# Reshaping a minibinder for an accessory gland protein

Our target was an accessory gland protein from Pancrustacea.

Target sequence: MIKTASPSDDLPIGTDKQGNIVLKIQAKPGAKVNGITGMDSEGVGVQISAPPVEGEANSELVKYIASVLGLRKSDVSLDRGSRSRQKTLVVTGSCITKEDVLNKLKMEIDRN

Starting binder sequence: QNYSNDEEEWQRELIEAKIKYYEDVQKALKNAKSKKERRKLKKLLKKVKKYLKKSIKELKDIIKGLRKQKKRERRRKKKKHKHHKHHKHHQ

Folding the sequences together gives this model.
């Protein structure tokens, strides 16, 4: 019997044609500490702590998400939305699963 | 230049973050005890002020561009509506 996916499994985590994990992000700059503020169908809410100079918010986002997932910064890249609150991150070169990603994001939300 | 409301909102949030950061650095400068720390903080203030000015200019450009895009879009819709009406009458 082929198991059908529930609607909630389509939330902010997907895959591209190459099998890479794709994360939809709703970013907020200017926070005092990095944090994941929530997760819904529109994205993973991420507040970013970086000096507000050229490009530092995007760089800090990539670094932070890589750290949350236990990956190297080189395993995570910003694919779309460099000038937008709505961003897409791609995870490449890793054995991490969508389930692992979801669990690590949920753990970060609960931290504190 | 094609802009979006999302780019405007992002730039507004960056500006607010820069203002807040500038104020925090000013407070740190007031409380600094050494010449080395004061020099470092003054350089940082100049850098943040520079990027704040750039961000404000970019926001102005985005707002101006969005206004122009809306004007062009209204003109295109009027042309399209006129064309469809004219085409129907002649068929």
């Amino acid at each position: 019997m082929i198991k059908t996916a529930s609607p909630s499994d389509d939330l902010p985590i997907g895959t591209d044609k190459q099998g890479n994990i794709v994360l939809k992000i709703q970013a907020k700059p200017g926070a005092k500490v990095n944090g994941i503020t929530g997760m819904d169908s529109e994205g993973v809410g991420v507040q970013i702590s970086a000096p507000p100079v050229e490009g530092e918010a995007n760089s800090e986002l990539v670094k932070y998400i890589a750290s949350v997932l236990g990956l190297r910064k080189s395993d995570v890249s910003l694919d779309r939305g460099s000038r937008s609150r709505q961003k897409t991150l791609v995870v490449t070169g890793s054995c991490i699963t969508k389930e692992d990603v979801l669990n690590k994001l949920k753990m970060e939300i609960d931290r504190n | 230049q094609n802009y979006s409301n999302d780019e405007e909102e992002w730039q507004r949030e960056l500006i607010e973050a820069k203002i807040k950061y500038y104020e925090d650095v000013q407070k740190a400068l007031k409380n600094a005890k050494s010449k080395k720390e004061r020099r470092k903080l003054k350089k940082l203030l100049k850098k943040v002020k520079k990027y704040l000015k750039k961000s404000i200019k970019e926001l102005k450009d985005i707002i101006k561009g969005l206004r122009k895009q809306k004007k062009r879009e209204r003109r295109r819709k009027k042309k399209k509506h006129k064309h469809h009406k004219h085409h129907k009458h002649h068929q």

Every structure here was predicted, and every verdict on binding was computed from those models rather than measured.

## Y51L, K54R and E58L

We began with Y51L, K54R and E58L in the binder's second helix, a combination predicted to diminish binding. In the starting design, Tyr51 had rested against the target's Val53 and Glu54, Lys54 had grazed that same glutamate, and Glu58 had formed a salt bridge with target Arg83. The variant could not be placed reliably on the target, so we could not tell which change mattered. The starting design remained the parent, the one on which the next swaps were made.

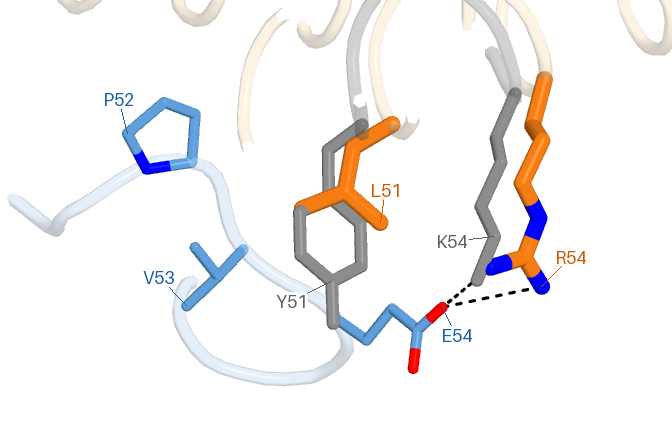
Y51L and K54R beside target Pro52, Val53 and Glu54, with old side chains in gray, new ones in orange and target residues in blue. These views use one predicted model apiece and draw its polar contacts as dashes; some don't hold up in repeat predictions, and the text doesn't count them.

## E9L, Y21K and Y51F

The variant carrying E9L, Y21K and Y51F was predicted to bind more tightly. In the binder's first helix, Leu9 replaced a salt bridge to target Arg85 with packing against it. Lys21 touched only target Pro52, where tyrosine had covered Pro51 too. In the second helix, Phe51 kept target Val53 and Glu54 and added Pro52, which binder Val48 now reached as well. More nonpolar contact around that proline may have helped, though no swap was isolated. All three were carried forward.

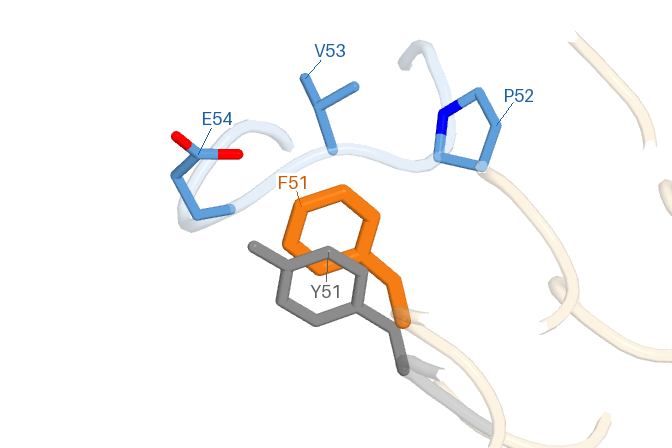
Y51F with the target's Pro52, Val53 and Glu54.

## H87A

Next came H87A, which was predicted to leave binding about the same. This position lay in the binder's tail, where neither histidine nor alanine made lasting contact with the target, so there was presumably little to gain or lose. The parent kept His87.

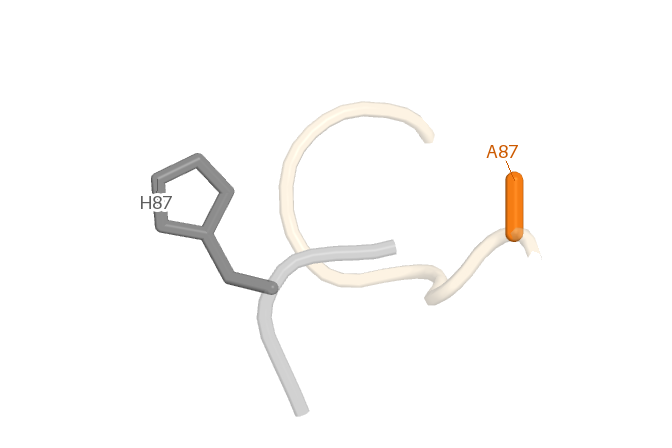
H87A, with the earlier binder laid onto the new pose and no target residue near enough to draw.

## K20E

Reversing a charge in the first helix, K20E was predicted to diminish binding sharply. Binder Lys20 had held no persistent contact with the target, yet with glutamate there the complex had no dependable arrangement. The contacts did not explain this. One possibility was that a new negative charge disturbed the binder's own helices or its longer-range electrostatics. The swap was dropped.

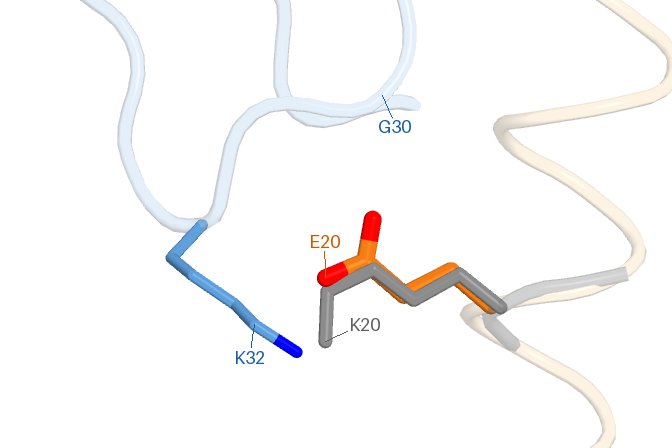
K20E shown with target Gly30 and Lys32.

## E7D, K21Y and F51Y

Together, E7D, K21Y and F51Y were predicted to be damaging. Binder Glu7 had lain against target Arg83, while the shorter Asp7 only brushed Arg83 and Ser84. The other two swaps restored the original tyrosines. Binder Tyr21 recovered target Pro51, but the binder's Tyr51 and Val48 both fell out of contact with target Pro52. Looser packing at either site could have contributed, and the parent stayed as it was.

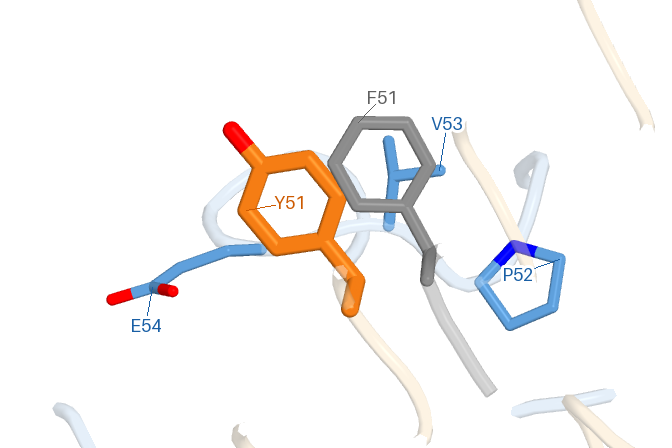
F51Y next to target Pro52, Val53 and Glu54.

## E13D

E13D shortened a first-helix side chain by one carbon and was predicted to boost binding. Binder Glu13 had leaned on the target's Pro29 and Arg85, forming a salt bridge with the arginine. Asp13 kept the proline contact and that bridge, and also paired with target Lys28. The shorter arm apparently held its negative charge where both basic residues could share it. Although binder Asp6 lost a hydrogen bond to the backbone of target Arg85, this variant became the parent.

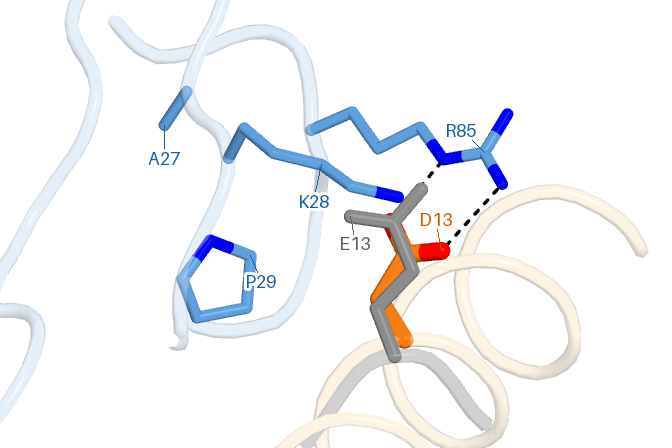
E13D among the target's Ala27, Lys28, Pro29 and Arg85.

## D6Q

With D6Q, near the start of the first helix, the design was predicted to bind far more weakly. Binder Asp6 had sat against target Ser84 and hydrogen-bonded to it. The glutamine variant gave no trustworthy placement, leaving no new contacts to inspect. Losing the serine contact may have mattered in this particular parent, but that was only an inference. The swap was not kept.

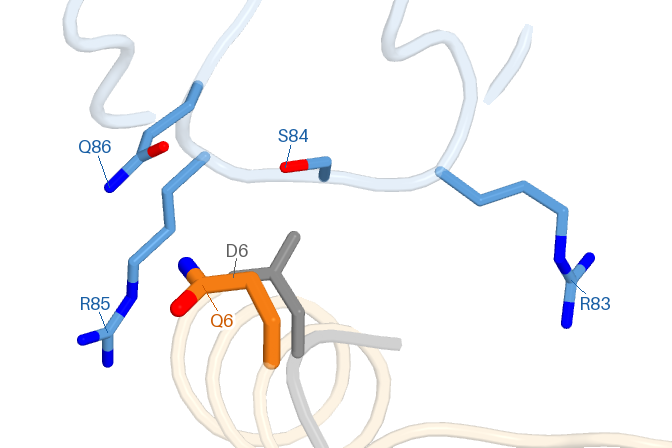
D6Q, with the variant laid onto the earlier design's pose beside target Arg83, Ser84, Arg85 and Gln86.

## D6E, L9M and K18W

The first-helix swaps D6E, L9M and K18W were jointly predicted to diminish binding. Binder Glu6 preserved the hydrogen bond to target Ser84 without the packing, and Met9 settled against target Arg85, which leucine had only skimmed in this parent. Where Lys18 had simply touched target Pro52, Trp18 also bonded to its backbone and reached Val53.

Nearby, the binder's Leu14 and Ala17 gained target Pro52, while its Val48 lost that proline and its Phe51 lost target Val53. Perhaps the bulky indole crowded out the second helix. In any case, new contacts did not guarantee a better prediction, and the parent was retained.

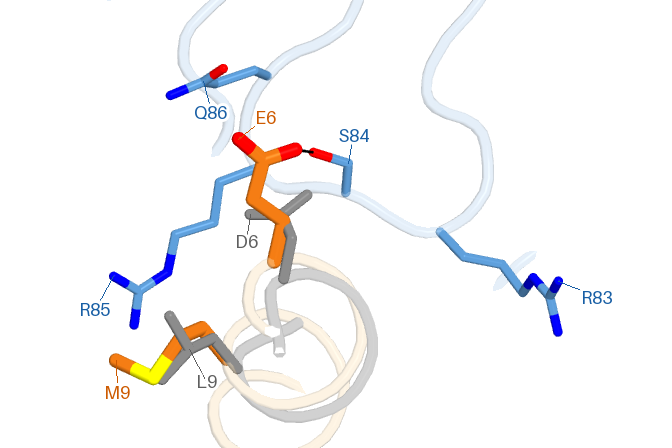
D6E and L9M alongside target Arg83, Ser84, Arg85 and Gln86.

## K21Y

On its own, K21Y was predicted to be tolerated, with little change in binding. In this parent, binder Lys21 had no stable partner on the target, whereas tyrosine lay against target Pro52 and Val53. Binder Asp6 picked up hydrogen bonds to the target backbone at Arg85 and Gln86, but binder Val48 left target Pro52. The gains and the loss may have cancelled, and the parent did not change.

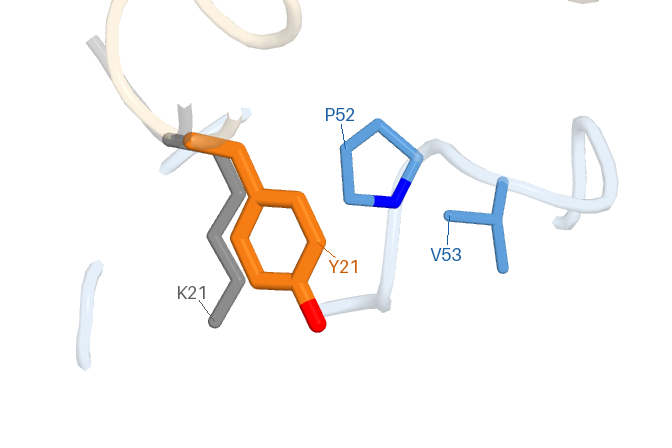
K21Y with target Pro52 and Val53.

## D6Q, K18A and K21Y

Combining D6Q, K18A and K21Y was predicted to be advantageous. Binder Gln6 gave up aspartate's hold on target Ser84, instead forming a backbone-to-backbone hydrogen bond with Arg85 and resting against Gln86. The small Ala18 still touched target Pro52, and Tyr21 covered both Pro51 and Pro52. Binder Glu7 gained target Ser84 and binder Trp10 gained target Lys28, while binder Val48 lost its proline contact.

Notice that D6Q alone had been predicted to be very damaging, and K21Y alone neutral. Trimming binder position 18 may have let the helix sit differently, but K18A was never tried alone. The three went forward together.

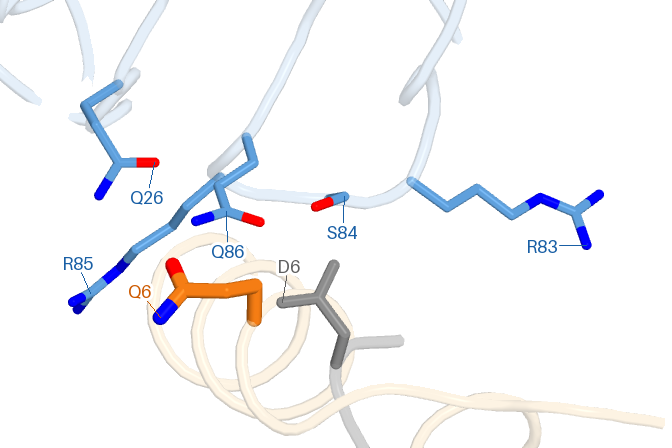
D6Q near the target's Gln26, Arg83, Ser84, Arg85 and Gln86.

## Q6E, E7P and Y21L

For Q6E, E7P and Y21L, the prediction was much weaker binding. Binder Glu6 hydrogen-bonded to target Ser84 and the Arg85 backbone but left Gln86. Pro7 scarcely reached target Arg83, where glutamate had covered Arg83 and Ser84, and Leu21 kept only Pro52 of the target's proline pair. The binder's Trp10 also lost target Lys28, and its Phe51 and Lys54 both lost target Glu54. Proline, which lacks a backbone amide hydrogen, may have distorted the helix, although the other swaps could have shared the blame. None was kept.

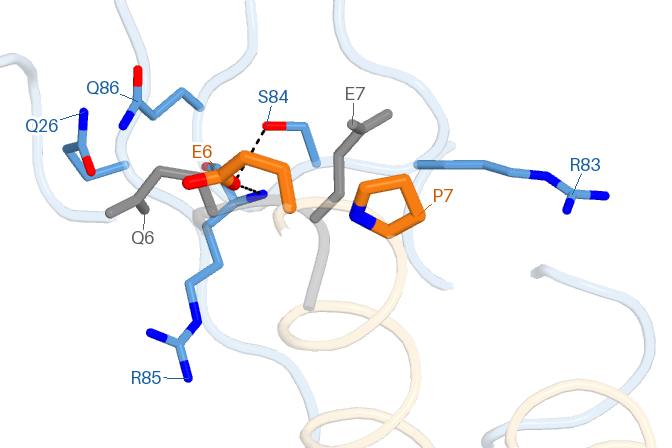
Q6E and E7P facing target Gln26 and the stretch from Arg83 to Gln86.

## Q6E, E7A and F51Y

A variant with Q6E, E7A and F51Y was predicted to bind about as well as the parent. Binder Glu6 lay against target Ser84 and Gln86 without the backbone bond, and Ala7 kept only a glancing touch on target Arg83. Tyr51 held target Pro52 and Val53 but not Glu54. Binder Val48 regained target Pro52, perhaps offsetting these losses and that of binder Trp10's contact with target Lys28. Glutamate at binder position 7 thus seemed dispensable in this setting. The parent stood.

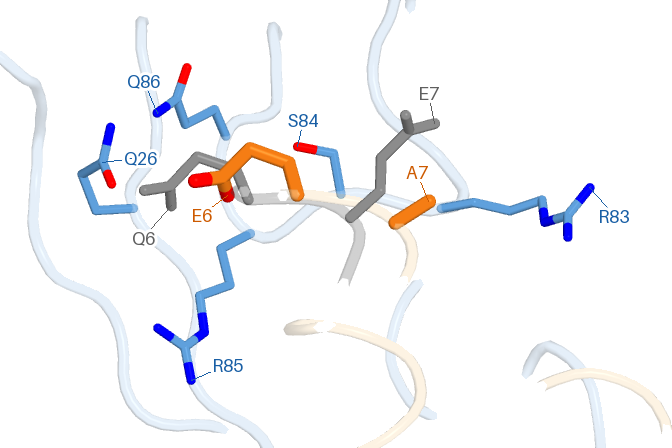
Q6E and E7A with target Gln26, Arg83, Ser84, Arg85 and Gln86.

## N5I, Q6D and E58L

N5I, Q6D and E58L were predicted to be neutral as a set. Binder position 5 stayed clear of the target with either side chain. Asp6 retained the backbone bond to target Arg85 and the packing against Gln86, adding a hydrogen bond to the latter. In the second helix, Leu58 exchanged a salt bridge with target Arg83 for packing against it. Arginine offers a hydrocarbon stem as well as a charge, which could explain why the trade was tolerated. These swaps were not carried forward.

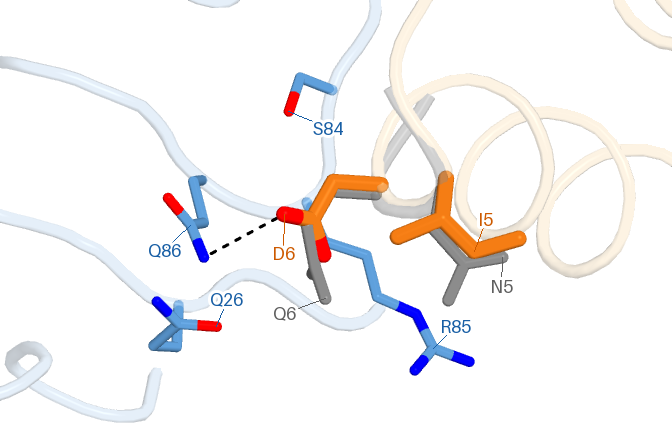
Q6D and N5I shown with the target's Gln26, Ser84, Arg85 and Gln86.

## E7I, L9W and Y21F

Then came E7I, L9W and Y21F, predicted to be severely damaging. Binder Ile7 hardly met target Arg83 and no longer reached Ser84, while Trp9 leaned on target Arg85 as leucine had. Phe21 lacked only tyrosine's hydroxyl, yet lost its hold on target Pro51 and Pro52. Binder Trp10 left target Lys28, and a salt bridge appeared between binder Asp24 and target Lys32. That pattern suggested a shift of the first helix away from the prolines. The variant was set aside.

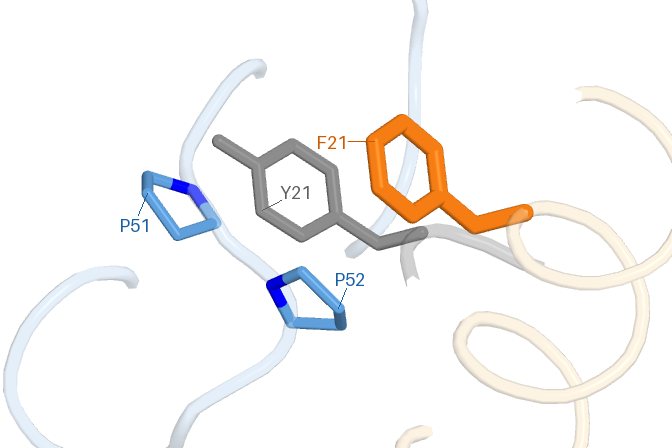
Y21F with the target's Pro51 and Pro52.

## Q6S, E7A and Y21R

The trio Q6S, E7A and Y21R was predicted to diminish binding greatly. Binder Ser6 hydrogen-bonded to target Ser84 and the Arg85 backbone but gave up Gln86, and Ala7 only grazed target Arg83 and Ser84. Arg21 kept target Pro52 without Pro51, and binder Ala18 lost Pro52. Since E7A had been tolerated in another combination, thinner cover over the prolines was a plausible contributor, though an unproven one. The parent was unchanged.

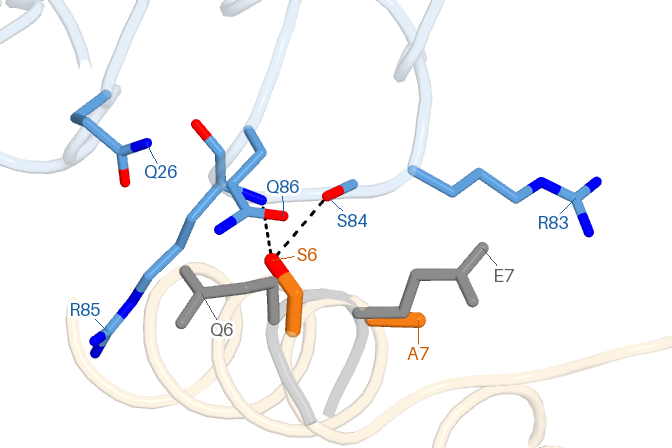
Q6S and E7A beside target Gln26 and residues Arg83 through Gln86.

## F51G, E58W and H84V

With F51G, E58W and H84V, the design was predicted to bind more tightly. Binder Gly51 surrendered the ring's packing against target Pro52, Val53 and Glu54, leaving a faint touch on Val53. Two turns along the helix, Trp58 replaced the salt bridge to target Arg83 with packing across Arg83 and Glu54. Binder position 84, in the tail, had no lasting contact before or after.

Elsewhere, binder Gln11 gained a hydrogen bond to target Glu54, and binder Leu14 reached target Pro52 and Glu54. The binder's Trp10 lost target Lys28, and its Lys54 lost a salt bridge to target Glu54. Moving the aromatic bulk may have let the first helix approach more closely, but no single swap could take the credit. All three were kept.

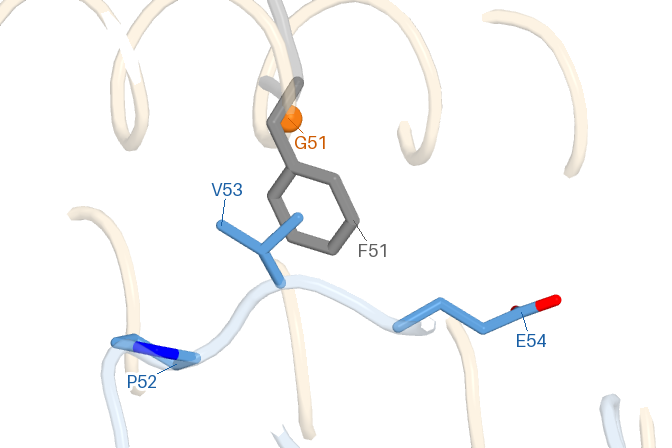
F51G opposite target Pro52, Val53 and Glu54.

## D13F

D13F put an aromatic ring in place of a first-helix acid and was predicted to weaken binding drastically. Binder Phe13 touched target Lys28 and Pro29, but could not reproduce aspartate's salt bridges to Lys28 and Arg85. The binder's Gln6 and Leu9 also lost their contacts with target Arg85, and its Glu7 left target Ser84. The charge pairing had probably helped to hold this whole end of the helix in place. Asp13 stayed.

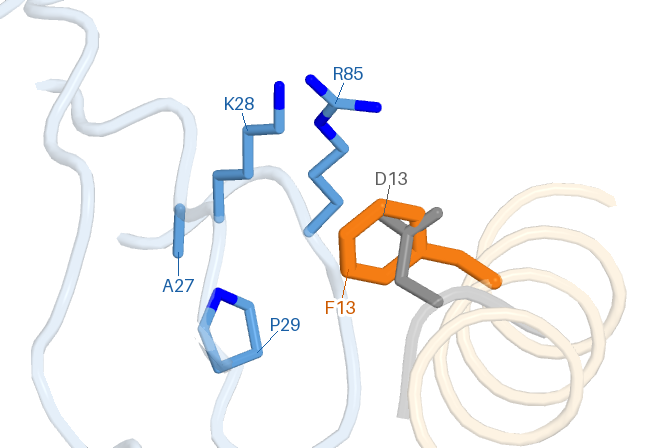
D13F among target Ala27, Lys28, Pro29 and Arg85.

## The best design and what the predictions favored

The best design came from the F51G, E58W and H84V variant and was predicted to bind far more tightly than the start, with a confidently modelled interface. Its net swaps were D6Q, E9L, E13D, K18A, Y51G, E58W and H84V.

Final binder sequence: QNYSNQEELWQRDLIEAAIKYYEDVQKALKNAKSKKERRKLKKLLKKVKKGLKKSIKWLKDIIKGLRKQKKRERRRKKKKHKHVKHHKHHQ

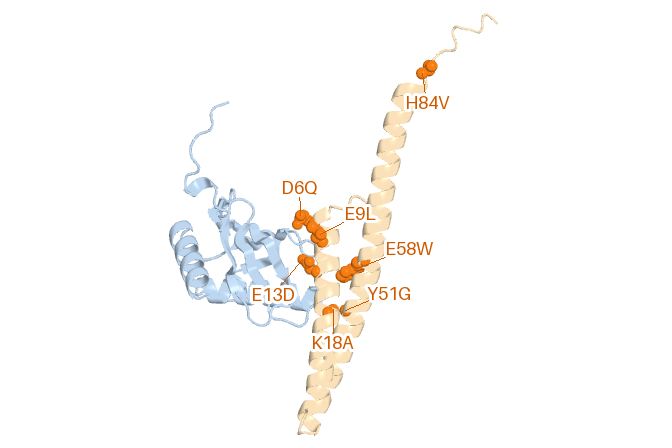
The whole final complex, with the target in pale blue, the binder in pale orange and side chains that differ from the start as orange spheres.

So what did this target want? The predictions favored an interface carried mainly by the binder's first helix. At its center, Trp10 nestled among the target's Ala27, Pro29, Ala57, Arg83, Ser84, Arg85 and Lys87, though it was never swapped and its importance was inferred from contacts. The clearest preference was for a short acid at binder position 13, bridging target Lys28 and Arg85. Aspartate was predicted to outperform glutamate, and phenylalanine to do far worse than aspartate.

Around that center, the predictions favored packing, mostly on the evidence of grouped swaps. The binder's Leu14, Ala17, Tyr21 and Leu44 covered the target's Pro51 and Pro52, while its Leu9 and Trp58 lay against target Arg85 and Arg83, respectively. Small residues at binder positions 18 and 51 suited this arrangement. Polar links completed it, joining binder Gln6 to the backbone of target Arg85, binder Gln11 to target Glu54, and binder Lys47 to target Glu56.

The predictions argued against a ring in place of binder Asp13, against glutamate in place of Lys20, and against replacing Glu7 and Tyr21 together. They also favored judging each swap in context, since glutamine at binder position 6 was predicted to be very damaging alone and still belonged to the best design.